Tuning a nanobody against the ribosome assembly protein YhbY

The target is YhbY, an RNA-binding protein involved in ribosome assembly, here from an Eisenbacteria bacterium. The site combines a helix near its N-terminus, the loop after that helix, and an extended stretch near its C-terminus. The binder is a 112-residue nanobody. No binding measurements enter into this discussion: every structure and outcome is a prediction.

Target sequence: MTDSASAAPNRFGLTGKDKRHLRSLGNQMRPAVMIGQEGLTDAVFRAIDQAHRGNELIKLKILEPGDVDRKAIARELDDRSDSQVVGMVGGTILLYRRKKEPKILLPSKDVE

Starting nanobody: EVQLVESGGGLVQAGGSLRLSCVASGITISSLQMAWYRQPPGNERDWVATIYESQTRYADSVKGRFTVSRDNAKNTLYLQMNSLEPEDTATYYCWDFDNRIWGQGTLVTVSS

Co-folded model of the target and the binder:
Amino acid sequence: MTDSASAAPNRFGLTGKDKRHLRSLGNQMRPAVMIGQEGLTDAVFRAIDQAHRGNELIKLKILEPGDVDRKAIARELDDRSDSQVVGMVGGTILLYRRKKEPKILLPSKDVE
Amino acid sequence: EVQLVESGGGLVQAGGSLRLSCVASGITISSLQMAWYRQPPGNERDWVATIYESQTRYADSVKGRFTVSRDNAKNTLYLQMNSLEPEDTATYYCWDFDNRIWGQGTLVTVSS
Repeated sequence: MTDSASAAPNRFGLTGKDKRHLRSLGNQMRPAVMIGQEGLTDAVFRAIDQAHRGNELIKLKILEPGDVDRKAIARELDDRSDSQVVGMVGGTILLYRRKKEPKILLPSKDVE
Repeated sequence: EVQLVESGGGLVQAGGSLRLSCVASGITISSLQMAWYRQPPGNERDWVATIYESQTRYADSVKGRFTVSRDNAKNTLYLQMNSLEPEDTATYYCWDFDNRIWGQGTLVTVSS
């Protein structure tokens, strides 16, 4: 009964509608962080933290997606960062980190 | 071509009110995450308010004094500013989170 694959950790309690909204906002974003063949190095995590200082939503780009396990990268991001993976398209990963004063409104969290 | 054009700025005495407009063309803003920012003279742009559908959020410095709204029939975003203070003096910009487009700005000057 409980042996089904669970979804990635839902750090910020995002609904499906929230994630669709964030993916829509991310559609035209340029990547802020590149992931090379070395994968998620300490330097990559530092770049992620820096990119999030000004942005709740950031995009990562895997430079050679055939050379890395995208799903393993996504799991590690969910496990090891203060961010949450909200989308993956091709070689890109969309990361969300909620701020104390969020500028992006989410359907589930900002309903009147 | 997609454009956001702000208007309604001007000179106003402290304690007064002003309503800014942002007219969008080339896009329909009714379902978009839209925001107001402001840039005080010699300073960085600061977030003021965000609206998404019927949801709104405000920076602490303007809560209770400013109201963001949208008229979908006119494809126009509004910022109603009440109880204006000299510290509200800035160029006000509308921002389209989805298309990542700024307007050209409208200057608000609040005199003591």

Numbering runs sequentially along each chain, without an antibody scheme. At the start, binder Q33 in CDR1 reaches target H21, I104 and L105. CDR2 and the framework residues W47 and D60 follow the target's C-terminal stretch between E101 and V111, while CDR3 meets target L25, Q28, M29 and I104. Every mutation is in the binder, and each variant is built on and compared with the current lead, the best design so far.

The Q55S variant's predicted grip on the target is tighter than the starting design's. This CDR2 glutamine hydrogen bonds to the backbone of target D110 and packs against D110 and V111. Serine keeps the bond and the V111 contact, giving up the packing on D110, and binder Y52 now reaches V111 too. A small polar residue seems to be enough here. Q55S becomes the current lead.

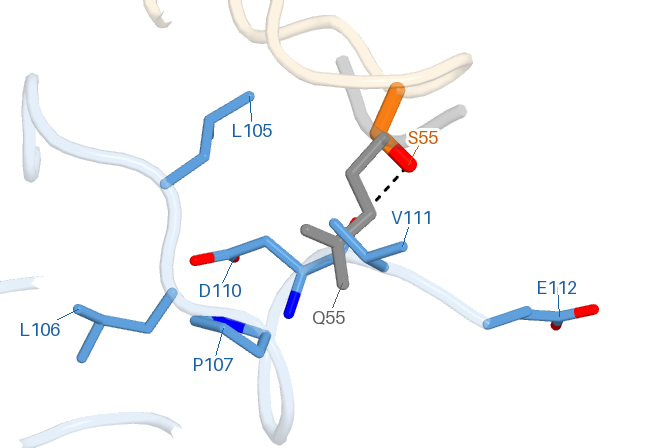
Q55S near target P107, D110 and V111, with the old side chain in gray, the new one in orange and target residues in blue. Throughout, dashed lines are the polar contacts of just the one model drawn; the text goes by what most predictions agree on, which may be fewer bonds.

Introduced into this binder, F97W is a predicted setback for binding. In the lead, this CDR3 phenylalanine rests on target K103 and I104. Tryptophan keeps only I104, and next door binder D98 loses its contact with target L25, although binder R57 gains packing on target D110. The larger ring may fit poorly among its present neighbors. The lead keeps F97.

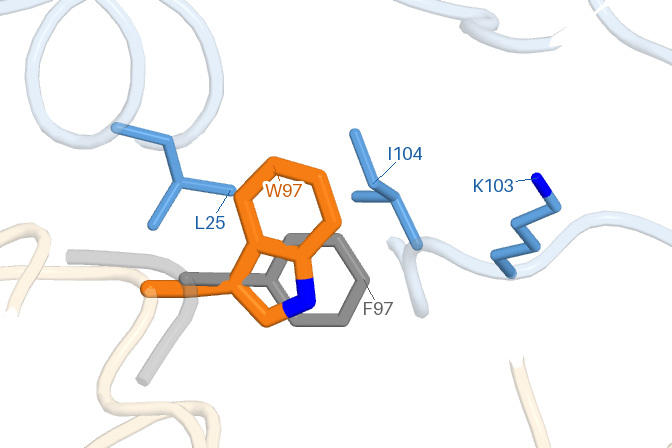
F97W beside target L25, K103 and I104.

According to the structural model, D98M increases binding. The CDR3 aspartate lies against target L25, whereas methionine lies against S24 on the same helix. The aspartate has no salt bridge to offset the cost of shielding its charge from water, so an uncharged, flexible side chain plausibly sits more comfortably here. D98M is carried forward.

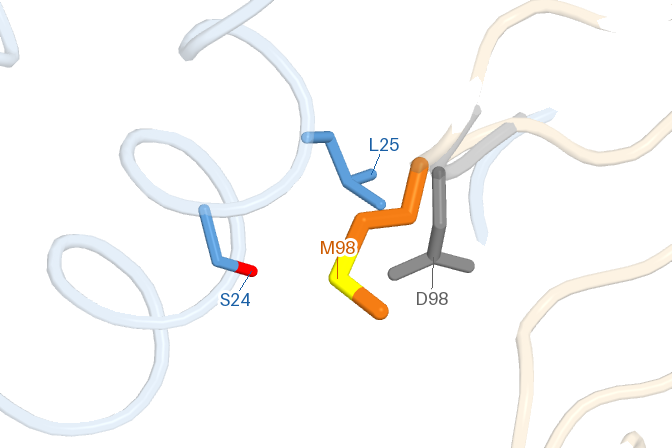
D98M beside target S24 and L25.

The T50S/Y58P/F97W variant's modelled grip is tighter than the lead's. In CDR2, S50 does what threonine did, hydrogen bonding to the backbone of target K103 and packing on L105, and position 58 only grazes target E101 as either tyrosine or proline. W97 adds target L25 to phenylalanine's contact with I104. Elsewhere, binder Q33 picks up packing on L25 and binder D60 on E101, while hydrogen bonds from binder Y52 to target H21 and binder N99 to target Q28 disappear.

Tryptophan now bridges the helix and the C-terminal stretch, which it failed to do when tried alone. Its surroundings differ, including M98 next door, and no single mutation can be credited with the gain. All three join the current lead.

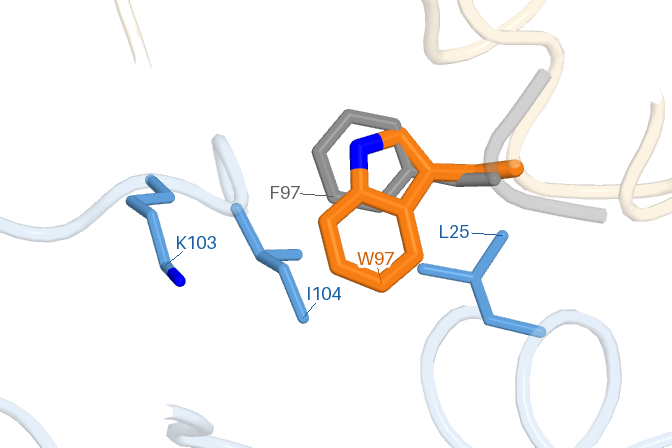
F97W, from the T50S/Y58P/F97W variant, beside target L25, K103 and I104.

In the lead, R57Y is predicted to be a major setback for binding. This CDR2 arginine forms a salt bridge with target D110, hydrogen bonds to the backbone of P102, and packs on P102 and L105, despite lying near the like charge of target R98. With tyrosine, no reliable bound structure emerges. The likely problem is losing a long, positively charged side chain that ties together both ends of this stretch. R57 stays.

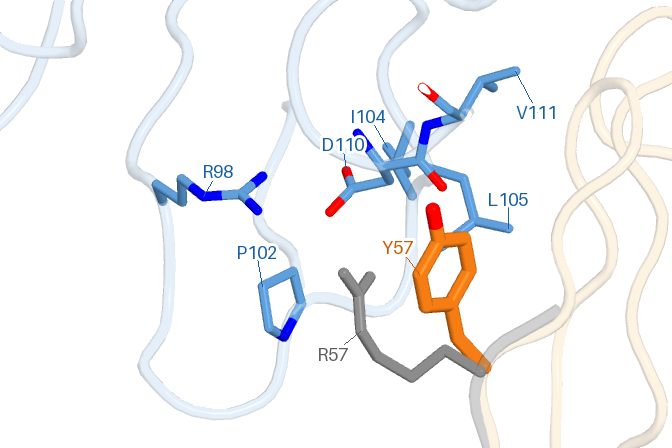
R57Y laid onto the earlier design's pose, near target R98, P102, L105 and D110.

The model suggests that A59G leaves binding essentially unaffected. This CDR2 position makes only glancing contact with target E101, before and after, so the alanine methyl probably contributes little to the interface. The lead keeps A59.

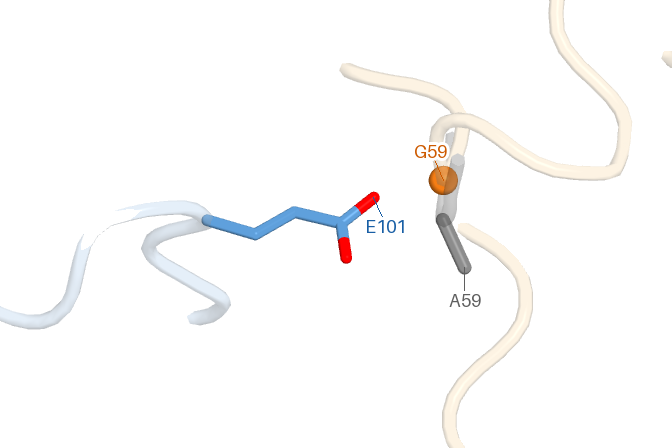
A59G beside target E101.

The Q33F/P58R/R100L variant's predicted grip is far looser, and it cannot be placed on the target with confidence. In the lead, Q33 hydrogen bonds to target H21 and the backbone of L105 while packing on L25, I104 and L105. P58 is peripheral, and R100 in CDR3 lies on target Q28 and M29. Phenylalanine is bulkier than glutamine and lacks its hydrogen-bonding amide, which makes Q33F a reasonable suspect, but the three mutations cannot be separated. None is kept.

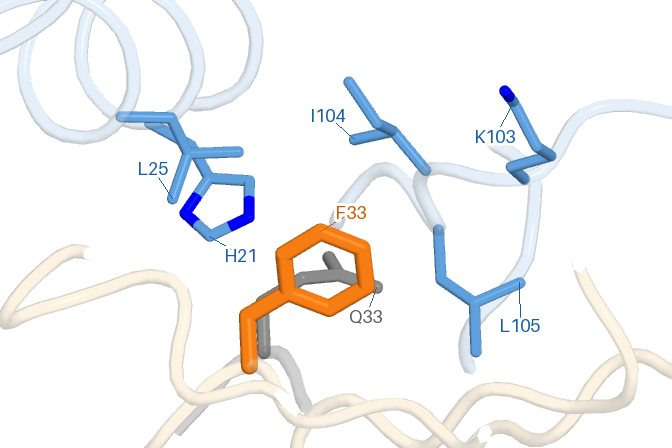
Q33F laid onto the earlier design's pose, near target H21, L25, I104 and L105.

R57V is a large computed setback for binding, with no dependable pose to inspect. Valine is short, branched and nonpolar, so it can supply neither arginine's salt bridge to target D110 nor its side-chain hydrogen bonding. Since both a small side chain and a large one fare badly, bulk alone is unlikely to be the issue. The lead is unchanged.

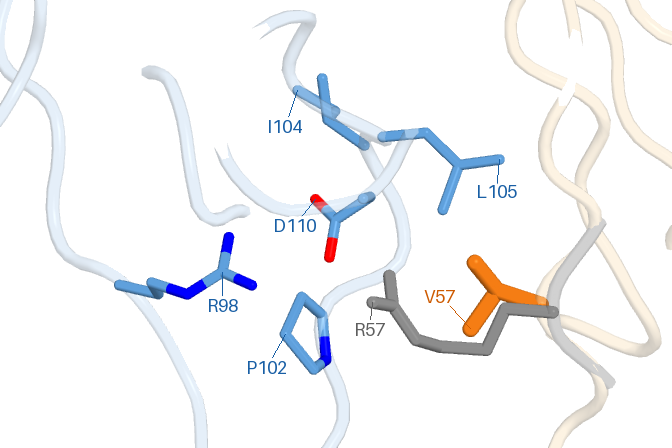
R57V laid onto the earlier design's pose, near target P102, L105 and D110.

According to the model, Q33M/S50Q/R57H sharply decreases binding, and the way it would dock is unresolved. Methionine removes the amide that Q33 presents to target H21. Glutamine needs more room than S50 against target K103 and L105. Histidine is shorter than R57 and usually uncharged, a poor partner for target D110. Given the other results at 57, that mutation might be enough to explain the loss, so this says little about positions 33 and 50 individually. The variant is dropped.

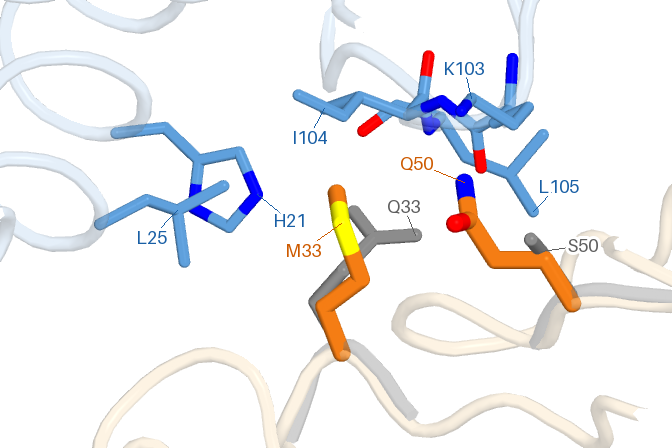
Q33M and S50Q laid onto the earlier design's pose, near target H21, K103, I104 and L105.

The R100Y variant's grip is predicted to be looser than the lead's. Tyrosine preserves arginine's packing on target Q28 and M29 and even adds a hydrogen bond to the backbone of L25. The contacts don't explain the decline, a reminder that an extra hydrogen bond need not make a better design. R100 stays.

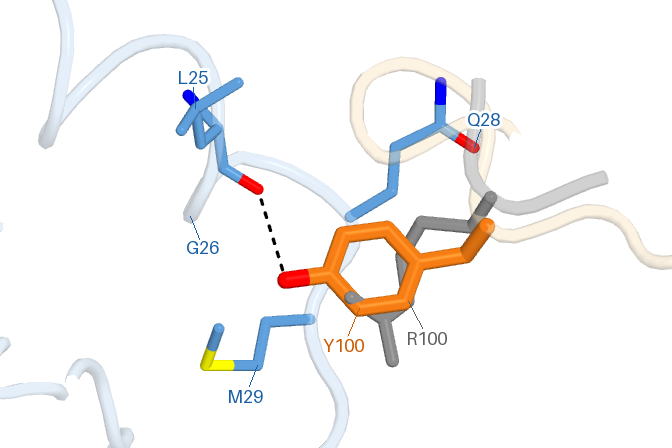
R100Y beside target L25, Q28 and M29.

Put into the lead, W97R is expected to be a severe setback for binding, and the model finds no convincing complex. Tryptophan sits against target L25 and I104, both hydrophobic. Arginine would replace that broad ring with a flexible chain and bring a charge to a greasy patch, which probably accounts for the loss. W97 is retained.

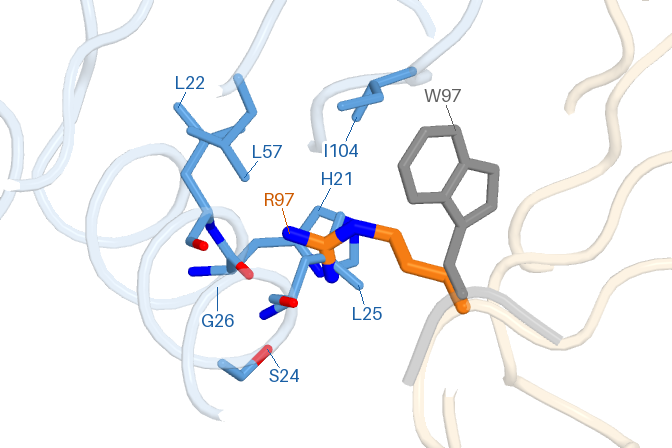
W97R laid onto the earlier design's pose, near target H21, L22, L25 and I104.

In the model, E53A leaves binding about where it was. The CDR2 glutamate hardly reaches target V111, while alanine packs against it. Neither that small new contact nor the removal of the charge seems to matter much at this edge of the interface. The lead keeps E53.

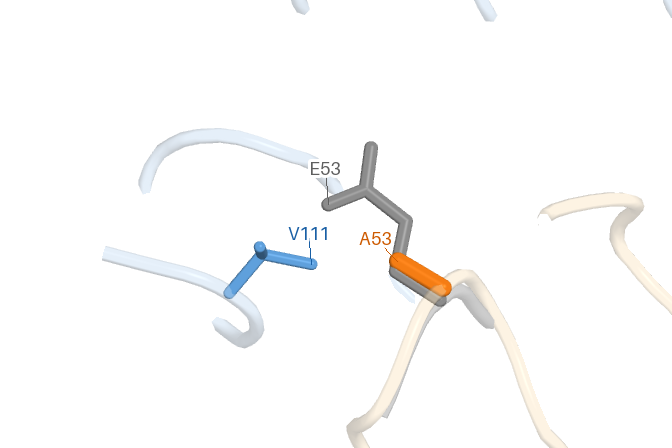
E53A beside target V111.

The S55K/W97Y/M98D variant's computed grip is about the same as the lead's. K55 keeps serine's hydrogen bond to the backbone of target D110 and adds packing on P107, D110 and V111. Y97 holds on to target I104 but loses L25, and D98 only brushes S24, L25 and Q28, where methionine packed on S24. Binder Q33 gains a hydrogen bond to the backbone of target K103, and binder Y52 loses V111. Gains in CDR2 may offset losses in CDR3, so the individual mutations need not be neutral. None is carried forward.

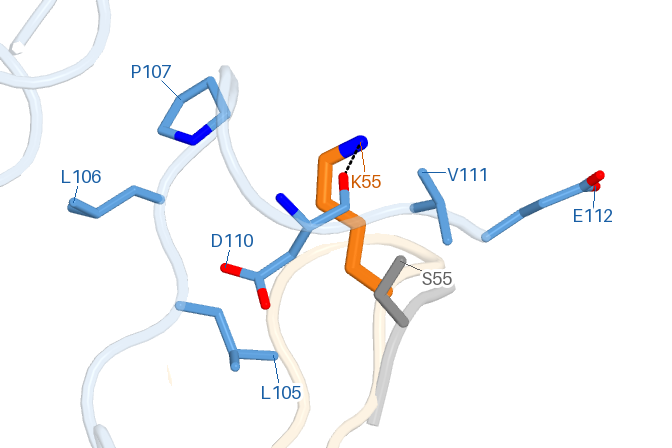
S55K, from the S55K/W97Y/M98D variant, near target P107, D110 and V111.

R100V comes out as a predicted setback for binding. Valine still touches target Q28 but no longer reaches M29. Reach cannot be the whole story, because tyrosine contacts both and also falls short. Arginine's flexibility or charge may be what suits this loop, though no salt bridge is seen. The lead keeps R100.

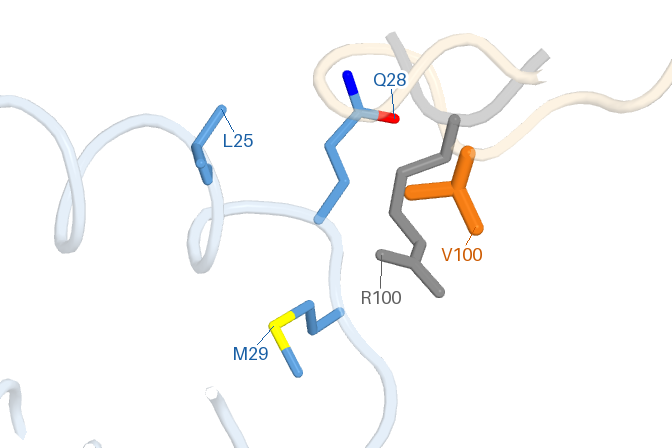
R100V beside target L25, Q28 and M29.

The structural model has Y52F leaving binding practically unaffected. Both CDR2 rings pack on target H21, L105, P107 and V111. Tyrosine's earlier hydrogen bond to H21 is already absent in the lead, so the ring appears to do the work and the hydroxyl looks dispensable. With no gain, Y52 stays.

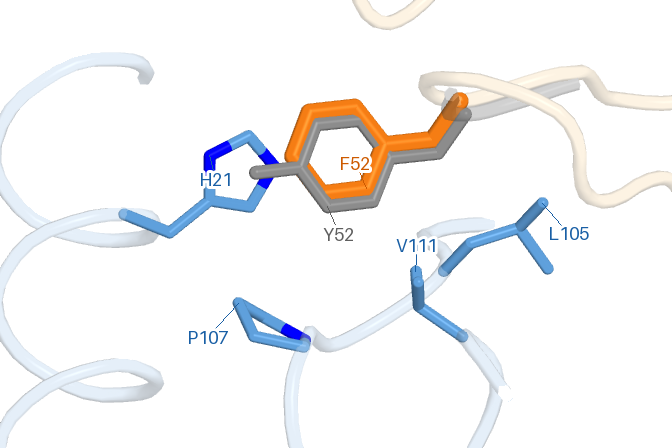
Y52F among target H21, L105, P107 and V111.

The E53Q variant's modelled grip is hardly tighter or looser than before. Like glutamate, glutamine only skims target V111. Binder Y52 recovers its hydrogen bond to target H21 without evident benefit, in line with the Y52F result. Position 53 seems indifferent to losing its charge, and E53 stays.

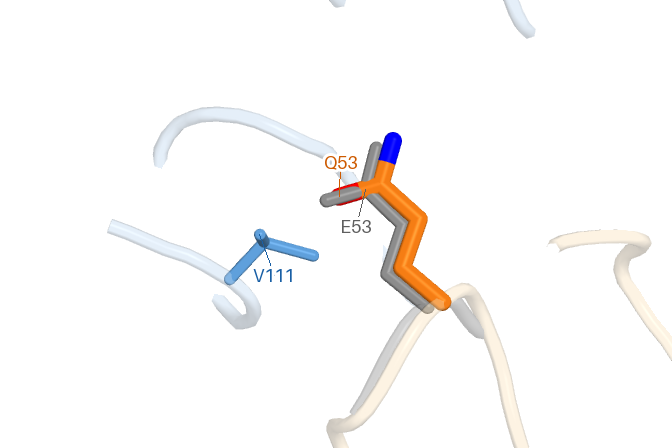
E53Q beside target V111.

Introduced into the lead, R57F is a large predicted setback, leaving no trustworthy binding arrangement. Phenylalanine could in principle cover target P102 and L105, but it has no charge for D110 and no side-chain donor for the P102 backbone. As with tyrosine and valine, nonpolar surface apparently cannot replace arginine's polar interactions. The mutation is discarded.

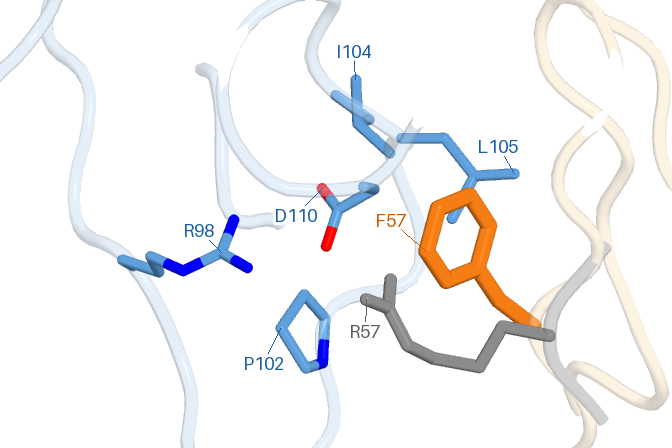
R57F laid onto the earlier design's pose, near target R98, P102, L105 and D110.

The best design overall carries T50S/Q55S/Y58P/F97W/D98M. It is predicted to bind far better than the starting nanobody, with moderate confidence in the modelled interface.

Final nanobody: EVQLVESGGGLVQAGGSLRLSCVASGITISSLQMAWYRQPPGNERDWVASIYESSTRPADSVKGRFTVSRDNAKNTLYLQMNSLEPEDTATYYCWDWMNRIWGQGTLVTVSS

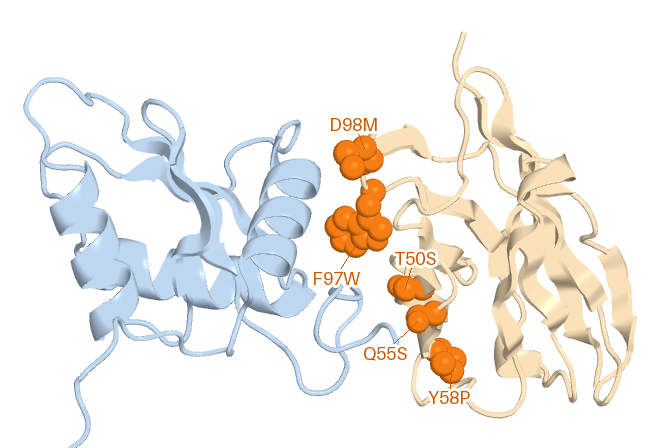
The whole final complex, with the target in pale blue, the binder in pale orange and the side chains that differ from the start as orange spheres.

So what does this target want? The predictions favor a binder that hydrogen bonds to the exposed backbone of the C-terminal stretch while covering the hydrophobic side chains there and on the helix. The clearest preference is arginine at binder position 57, spanning target P102 and D110. Position 97 favors an aromatic ring against target I104, with tryptophan also reaching L25 in the final setting, though it does worse than phenylalanine in an earlier one. Position 52 offers a ring to target H21, L105, P107 and V111, and either tyrosine or phenylalanine serves.

Around that core, the predictions favor serine over glutamine at binder position 55, methionine over aspartate at 98, and arginine at 100 against target Q28 and M29. Q33 and S50 hydrogen bond to the target backbone and are sensible to keep, though neither position is tested alone, and the same caution applies to the untested framework contacts from W47 and D60. Positions 53 and 59 tolerate the changes tried but gain nothing from them. The modelled results argue most strongly against replacing R57 with an uncharged residue or putting arginine on the hydrophobic patch at 97, and less strongly against tyrosine or valine at 100.